Q: The target is thermostable hemolysin from Enterobacter kobei.

Target sequence: MPPYTLKWLHGEYEQNDISALIRENYQQVYQASISRCMPWLIGLYDANGELKAASGVHIASQGSLYLEKYLDSPIEVTLSSRLSQSVSRAAIVEIGNFAARDGASARIMFAALCQVLTEYQFSWIVFTGTKKIRNTFHRLNLNPILIMPANPARLGNDAHEWGKYYQYDPQIMAGELAGGHSALRKVRTSS

Starting minibinder sequence: MKKKVKFLLEITYNPEKKTVEVKVIFDIDGKKKSFRRKFNTKKNKRKLRLFLRFVFALFLKLAR

A model of the two together, with the target as the first chain:
Amino acid sequence: MPPYTLKWLHGEYEQNDISALIRENYQQVYQASISRCMPWLIGLYDANGELKAASGVHIASQGSLYLEKYLDSPIEVTLSSRLSQSVSRAAIVEIGNFAARDGASARIMFAALCQVLTEYQFSWIVFTGTKKIRNTFHRLNLNPILIMPANPARLGNDAHEWGKYYQYDPQIMAGELAGGHSALRKVRTSS
Amino acid sequence: MKKKVKFLLEITYNPEKKTVEVKVIFDIDGKKKSFRRKFNTKKNKRKLRLFLRFVFALFLKLAR
């Protein structure tokens, strides 16, 4: 297997190429011009130094999550009510801003992302998933819980920057990392 | 005003040489610190894992 590099960054330091791939992917797929990426960015680079996949991460204890714009209550309240169990906000992380040049790169990045998040004792990922993303998680043997549709009316004027994104049926989803970690381990060993 | 914190962690895997190179840069209000470590994936597996856990834990703490 050729060399590859994983970059993790926070803040504006050297995120131009990672955020550029995210914006390029959103423009190409959704005709969307998103104004801001999530505060943590991850990029996967091949041996030639070419960026092949990217994702954003937003830690719920560090501020409001993007997907909370769609909710009537904070994510920890919504998730605790849905599960009939107490879920701490400190255990929740949002993932998003997905971009990949190919499916293999996306799978490598997802596996690495979930493993790191589990290692630092996050219990729940939450995300807004299009049909394609939801199908991808299903194929990885992740069975995230459906919470509700991502209604663009909740964004007001900001919805315009998303282009055709809402035609891809985005849904707010929640997945437990302990169960998801087991499923993602199978994918990592077989890819 | 809260301090502005920037992080970069680069992890380069070379399966043929069985090495992992880790480069870390911290920038706190414009004050930069950086360091780099290289590990053999067979001989230094435990040290690599502990080092990466430390770096990620530090990133999460400083990014609060």

The structures and binding outcomes here are computed estimates that still need experimental confirmation.

Do the binder substitutions F7Y, L8I and R53M improve affinity for the target?

A: No, predicted affinity is steady, so the starting design stays. On the binder's first strand, Y7 keeps the backbone hydrogen bond with target H10, but trades packing on H10 and W40 for a hydrogen bond to target Y13. Beside it, I8 still touches target K7 and shifts from L9 to Y13. In the helix, M53 only grazes target E119, where arginine rests in the starting design.

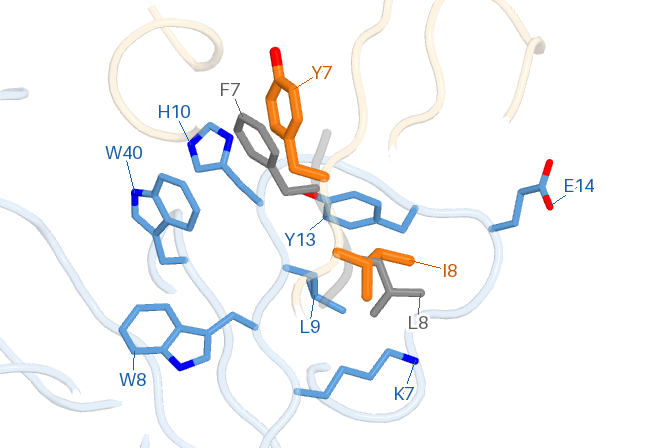
F7Y and L8I near target K7, H10, Y13 and W40, with old side chains gray, new ones orange and target residues blue. These views use one predicted model apiece and draw its polar contacts as dashes; only those that persist from model to model count as bonds in the text.

Q: What is the expected binding outcome of T12E with A57L?

A: Binding is likely impaired, and neither is kept. On the first strand, T12 hydrogen bonds to target T5, whereas the longer, charged glutamate only brushes Y4 and T5. In the helix, L57 finds no lasting contact, and binder L60 comes away from target Y120. The lost hydrogen bond may contribute, though the substitutions are not tested separately.

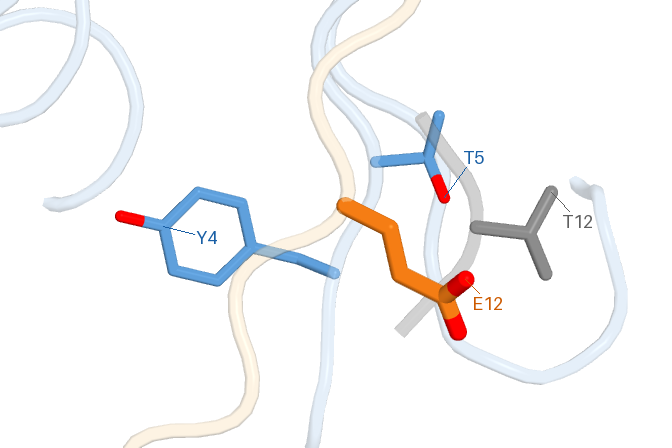
T12E beside target Y4 and T5.

Q: Could L9Q, I11Q and A63G give the binder a tighter hold?

A: No, the modelled hold stays similar, and the starting design remains. Both strand glutamines keep their backbone hydrogen bonds, to target W8 and L6, plausibly because such bonds need no particular side chain. Q9 exchanges packing on W8 for a hydrogen bond to target Y120. In the helix, G63 loses alanine's contact with target H10, and L60 leaves W40 and Y120.

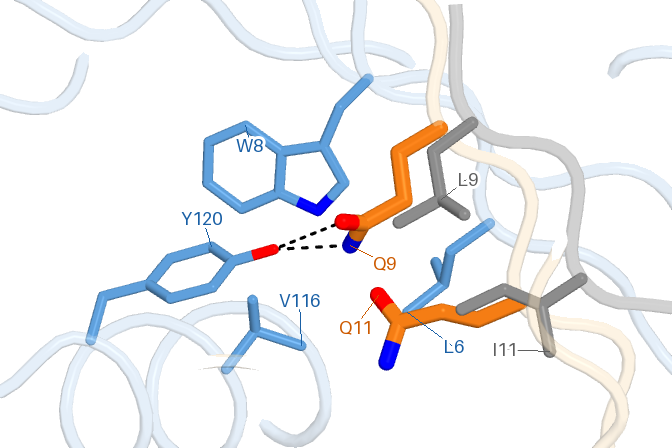
I11Q and L9Q with target L6, W8, V116 and Y120.

Q: Is the variant with E10N, N14H and P15M worse at binding than the best design so far?

A: Yes, it is predicted to be worse and is set aside. Neutral N10 gives up the strand's salt bridge with target K7 and lies against T5. H14 and loop residue M15 retain their predecessors' contacts with target P3 and M1, while binder L60 loses target W40. Removing proline may loosen the loop, but the cause is not isolated.

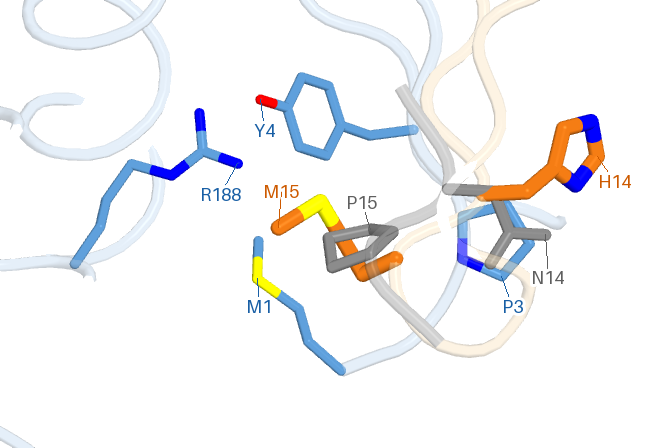
P15M and N14H near target M1, P3 and Y4, with the old binder laid onto the new pose.

Q: Is the variant with K6G, L52M and L60I going to bind worse?

A: No, it is expected to bind about equally, so nothing is carried forward. In the helix, I60 covers target W40, I59 and Y120 as leucine does and adds a hydrogen bond to Q62, suggesting that either branched hydrophobic residue fits. On the strand, G6 loses most of lysine's contact with target Y13. Helix position 52 stays clear of the target.

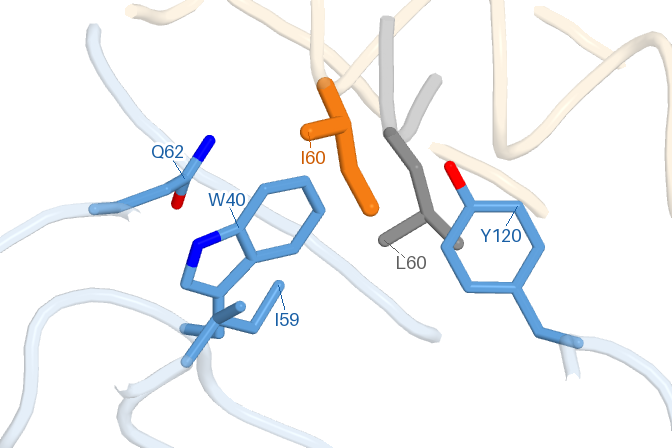
L60I among target W40, I59, Q62 and Y120.

Q: If P15K and R53L are made, does binding suffer?

A: Yes, predicted binding suffers, and both are dropped. In the loop, K15 loses proline's contact with target M1. In the helix, L53 sits against target Y120 and Q121 instead of E119, whose negative charge should suit arginine. Binder L60 also parts from target W40 and Y120, so either region could be responsible.

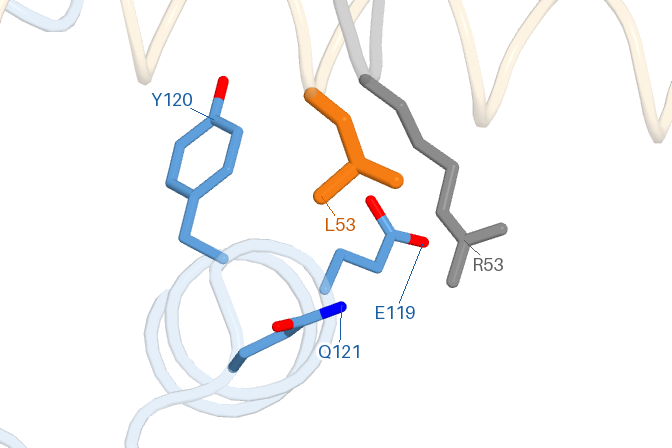
R53L beside target E119, Y120 and Q121.

Q: Do E10H, L52P and R64Q improve affinity?

A: No, computed affinity drops sharply, and the variant is discarded. No reliable bound arrangement emerges, so its contacts cannot be read. Proline at 52 probably disrupts the helix, since it lacks the backbone hydrogen a helix needs, and E10H removes the charge that pairs with target K7. The terminal R64 has no stable contact to lose.

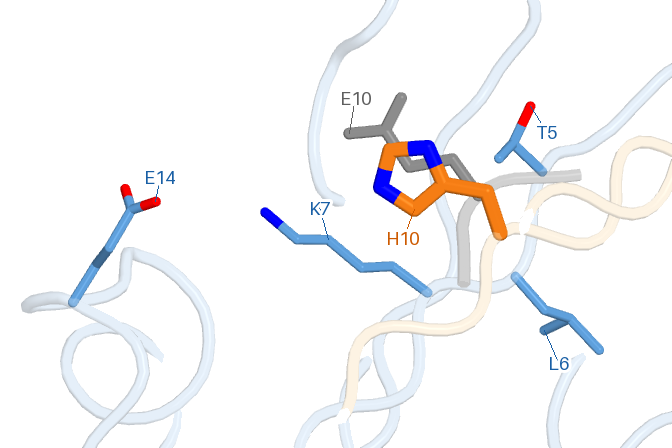
E10H with target T5, L6, K7 and E14.

Q: How are L9M and Y13I expected to compare with the best design so far?

A: Binding is likely improved, and this becomes the best design so far. Both strand positions keep their backbone hydrogen bonds and packing, M9 with target W8 and I13 with target Y4. Binder K6 gains a contact with target E12. Flexible methionine may fit the tryptophan better, and isoleucine generally favors strands, but the largely unchanged contacts do not settle the reason.

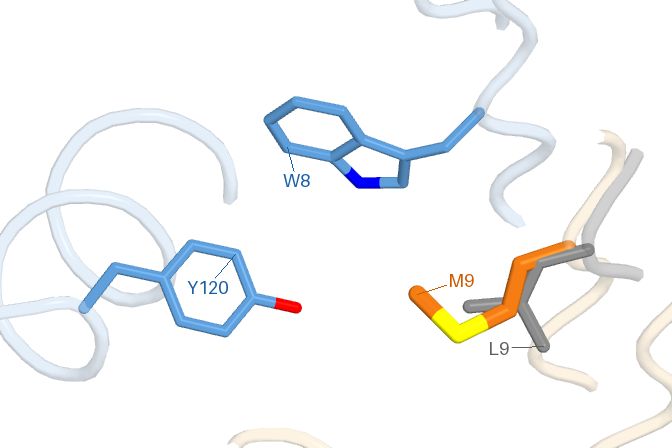
L9M beside target W8 and Y120.

Q: Could L8M, M9Y and K45T tighten the hold?

A: No, the predicted hold is looser, so these are not kept. On the strand, Y9 retains target W8 and adds packing and a hydrogen bond with Y120, so extra contacts need not mean a better design. M8 keeps target K7 but moves from Y13 to L9, and binder K6 loses target E12. Helix position 45 remains off the interface. Tyrosine may be too bulky here, though it is not tested alone.

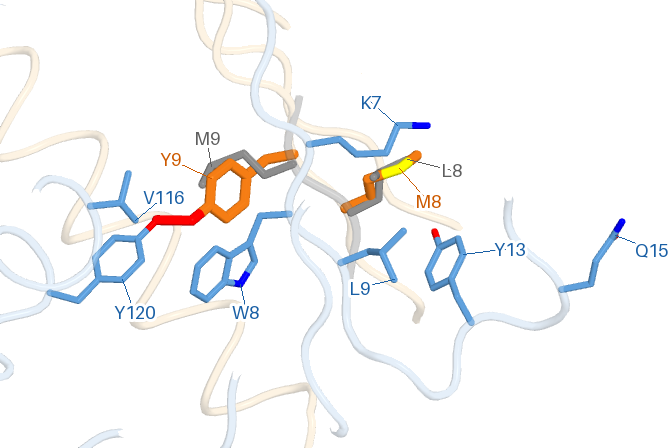
M9Y and L8M near target K7, W8, L9 and Y120.

Q: Is the variant with F7I, E10N and A63V a worse binder?

A: No, it is predicted to be better, and all three are carried forward. On the strand, I7 preserves the backbone bond with target H10 and packing on W40. In the helix, the larger V63 reaches target H10, which alanine no longer holds in the preceding design. N10 again exchanges the target K7 salt bridge for contact with T5, so that bridge appears dispensable here.

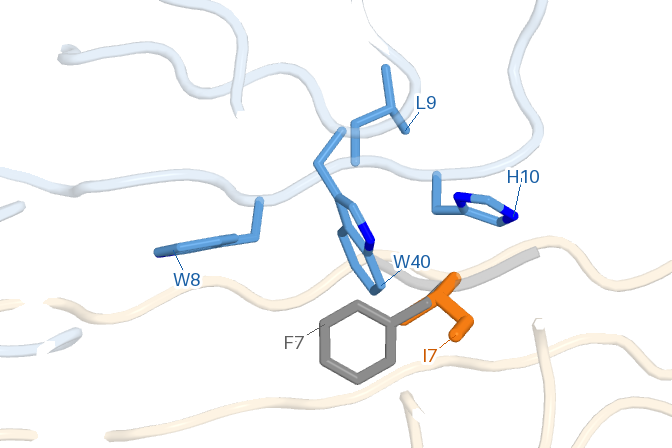
F7I with target W8, L9, H10 and W40.

Q: Are V5A and N10R going to weaken binding?

A: Yes, modelled binding is worse, and both are rejected. On the strand, R10 keeps target T5 and also lies against K7, bringing positive charges together, which may be unfavorable. Position 5 is peripheral: valine skims target H10 and G11, and alanine skims only H10.

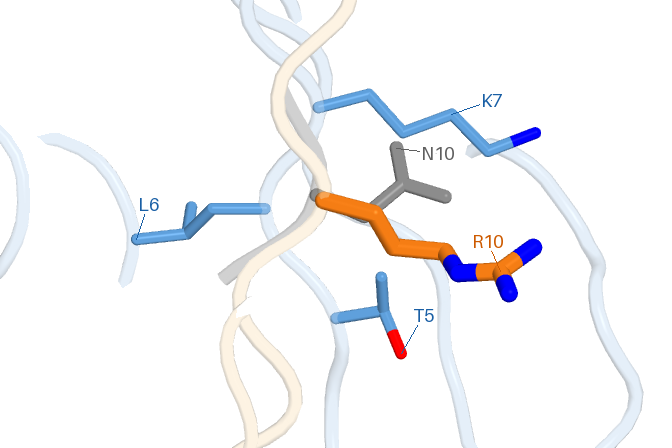
N10R beside target T5, L6 and K7.

Q: With I7Y and F56L, would binding suffer?

A: Yes, predicted binding suffers greatly, so neither stays. Y7 maintains the strand's contacts with target H10 and W40. In the helix, F56 spans target W8, V116 and Y120, whereas leucine reaches only Y120. Binder L60 loses target I59 and Y120, although binder F59 gains target H10. Thinner hydrophobic packing could contribute, perhaps together with the added bulk at position 7.

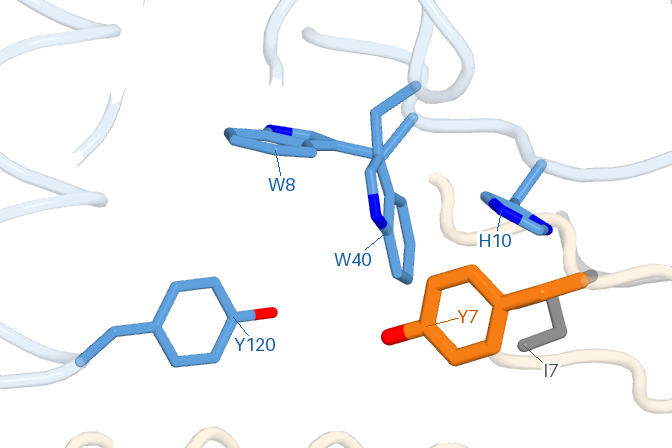
I7Y near target W8, H10, W40 and Y120.

Q: Does affinity improve with K4A, P15L and L60Q?

A: No, expected affinity falls steeply, and the variant is dropped. In the helix, Q60 still meets target I59 and Y120 and hydrogen bonds to Y120, but loses Q62. Placing a polar amide on this largely hydrophobic patch may be costly. In the loops, L15 hardly reaches target M1, where proline packs, and position 4 has no lasting contact either way.

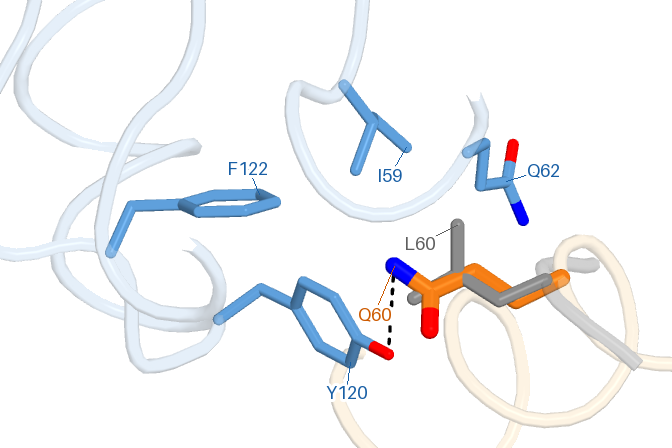
L60Q among target I59, Q62, Y120 and F122.

Q: What outcome is expected from I7V, L8G and F56N?

A: Binding is likely comparable, and the best design so far stands. V7 preserves the strand's contacts with target H10 and W40, while G8 loses packing on K7 and L9. In the helix, N56 keeps only target Y120, and binder L60 loses I59 and Y120. The contacts do not explain this tolerance. Similar helix losses accompany I7Y with F56L, so they alone cannot account for that large drop.

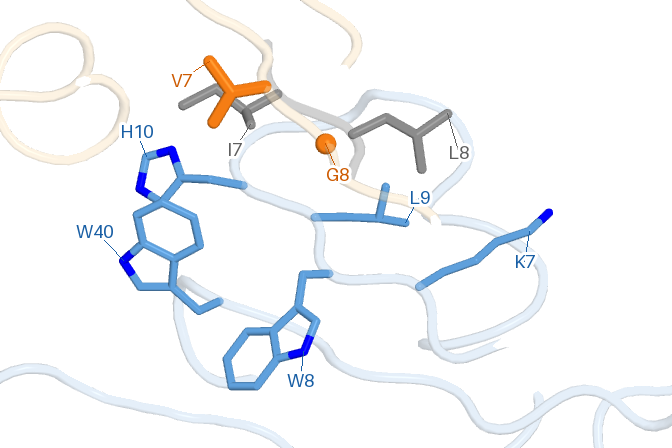
I7V and L8G near target K7, L9, H10 and W40.

Q: Could K23D, F26I and L48Y make the binder hold more tightly?

A: Yes, the computed hold is tighter, and all three join the best design so far. Positions 23 and 26 lie on the second strand and 48 in the helix, and none makes a lasting target contact before or after. They may help the binder's fold present its binding surface, but the contacts offer no direct explanation.

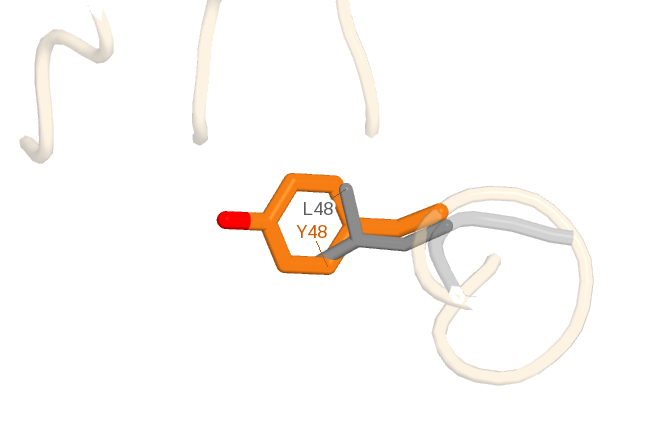
L48Y, with no target residue close enough to be drawn.

Q: Is the variant with T12H, N14Y and F59M worse at binding?

A: No, it is predicted to be equivalent and is not adopted. On the strand, H12 preserves threonine's hydrogen bond to target T5 and adds packing there, while Y14 stays against P3. In the helix, M59 takes over phenylalanine's contact with target W40. Binder K6 gains target E12 and binder L60 gains target W40, without evident benefit. Each replacement seems able to do its predecessor's job.

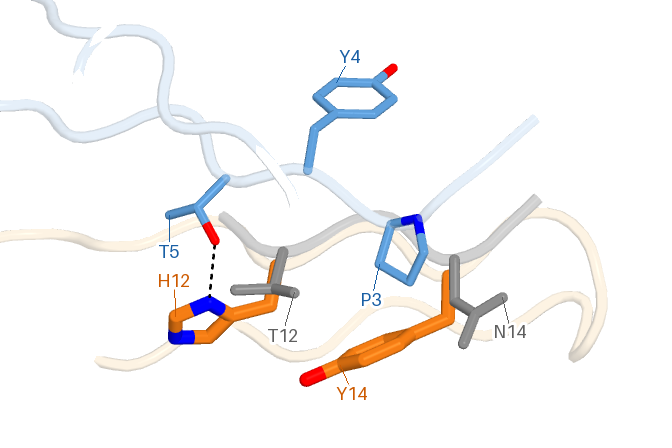
T12H and N14Y beside target P3, Y4 and T5.

Q: Is the binder going to do worse with E16A and R53K?

A: No, modelled binding is about equal, and the design stays as it is. In the loop, A16 loses glutamate's hydrogen bond to the backbone of target M1 and most of its packing there. In the helix, K53 keeps the positive charge and shifts from target Q121 to Y120. The bond to M1 seems to matter little in this combination.

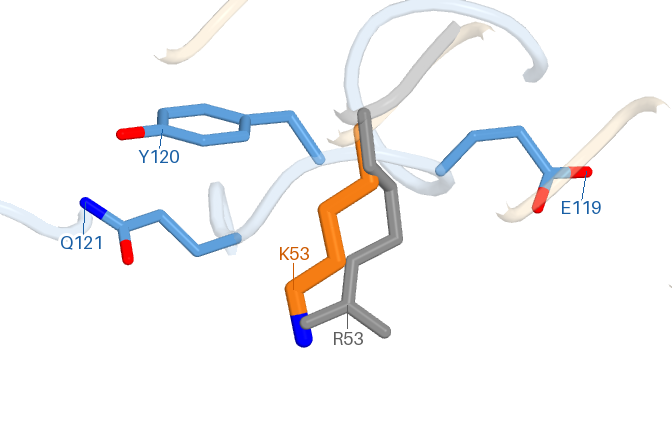
R53K near target E119, Y120 and Q121.

Q: If I11V, E16R and F56Y are made, does binding suffer?

A: Yes, binding is predicted to suffer, and none is kept. V11 retains the strand's backbone bond with target L6, while loop residue R16 only brushes M1. In the helix, Y56 keeps target Y120 but leaves W8 and V116 for I59 and F122, and binder L60 loses Y120. The added hydroxyl may redirect the ring, although the other substitutions could share responsibility.

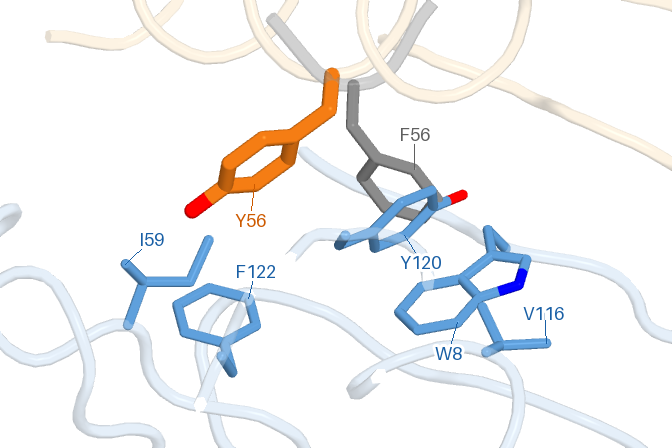
F56Y among target W8, I59, V116, Y120 and F122.

Q: Which design is best overall?

A: It carries F7I, L9M, E10N, Y13I, K23D, F26I, L48Y and A63V. It is predicted to bind far better than the start, with a confidently modelled interface.

Final sequence: MKKKVKILMNITINPEKKTVEVDVIIDIDGKKKSFRRKFNTKKNKRKYRLFLRFVFALFLKLVR

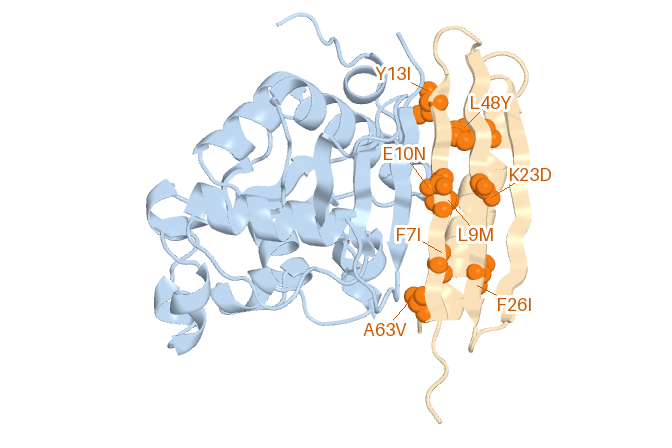
The whole final complex, with the target pale blue, the binder pale orange and side chains that differ from the start as orange spheres.

Q: What does this target want from a binder?

A: The predictions favor a strand whose positions 7, 9, 11 and 13 pair through the backbone with target H10, W8, L6 and Y4. The preferred combination there is hydrophobic and nonaromatic, with binder I7 against target W40, M9 against W8 and I13 against Y4. They also favor neutral asparagine at 10, a hydrogen bonding partner for target T5 at 12, and proline at 15 beside target M1.

On the helix, they favor leucine or isoleucine at 60 against target I59 and Y120, phenylalanine or methionine at 59 against W40, and valine at 63 against H10. Binder F56 covers target W8, V116 and Y120, though asparagine is tolerated in one combination. Positions away from the interface can matter too.

The predictions argue against proline within the helix, glutamine at 60, arginine at 10, glutamate at 12, tyrosine at 9 or 56, I7Y paired with F56L, and replacing P15. Each preference is an inference from substitutions made in groups.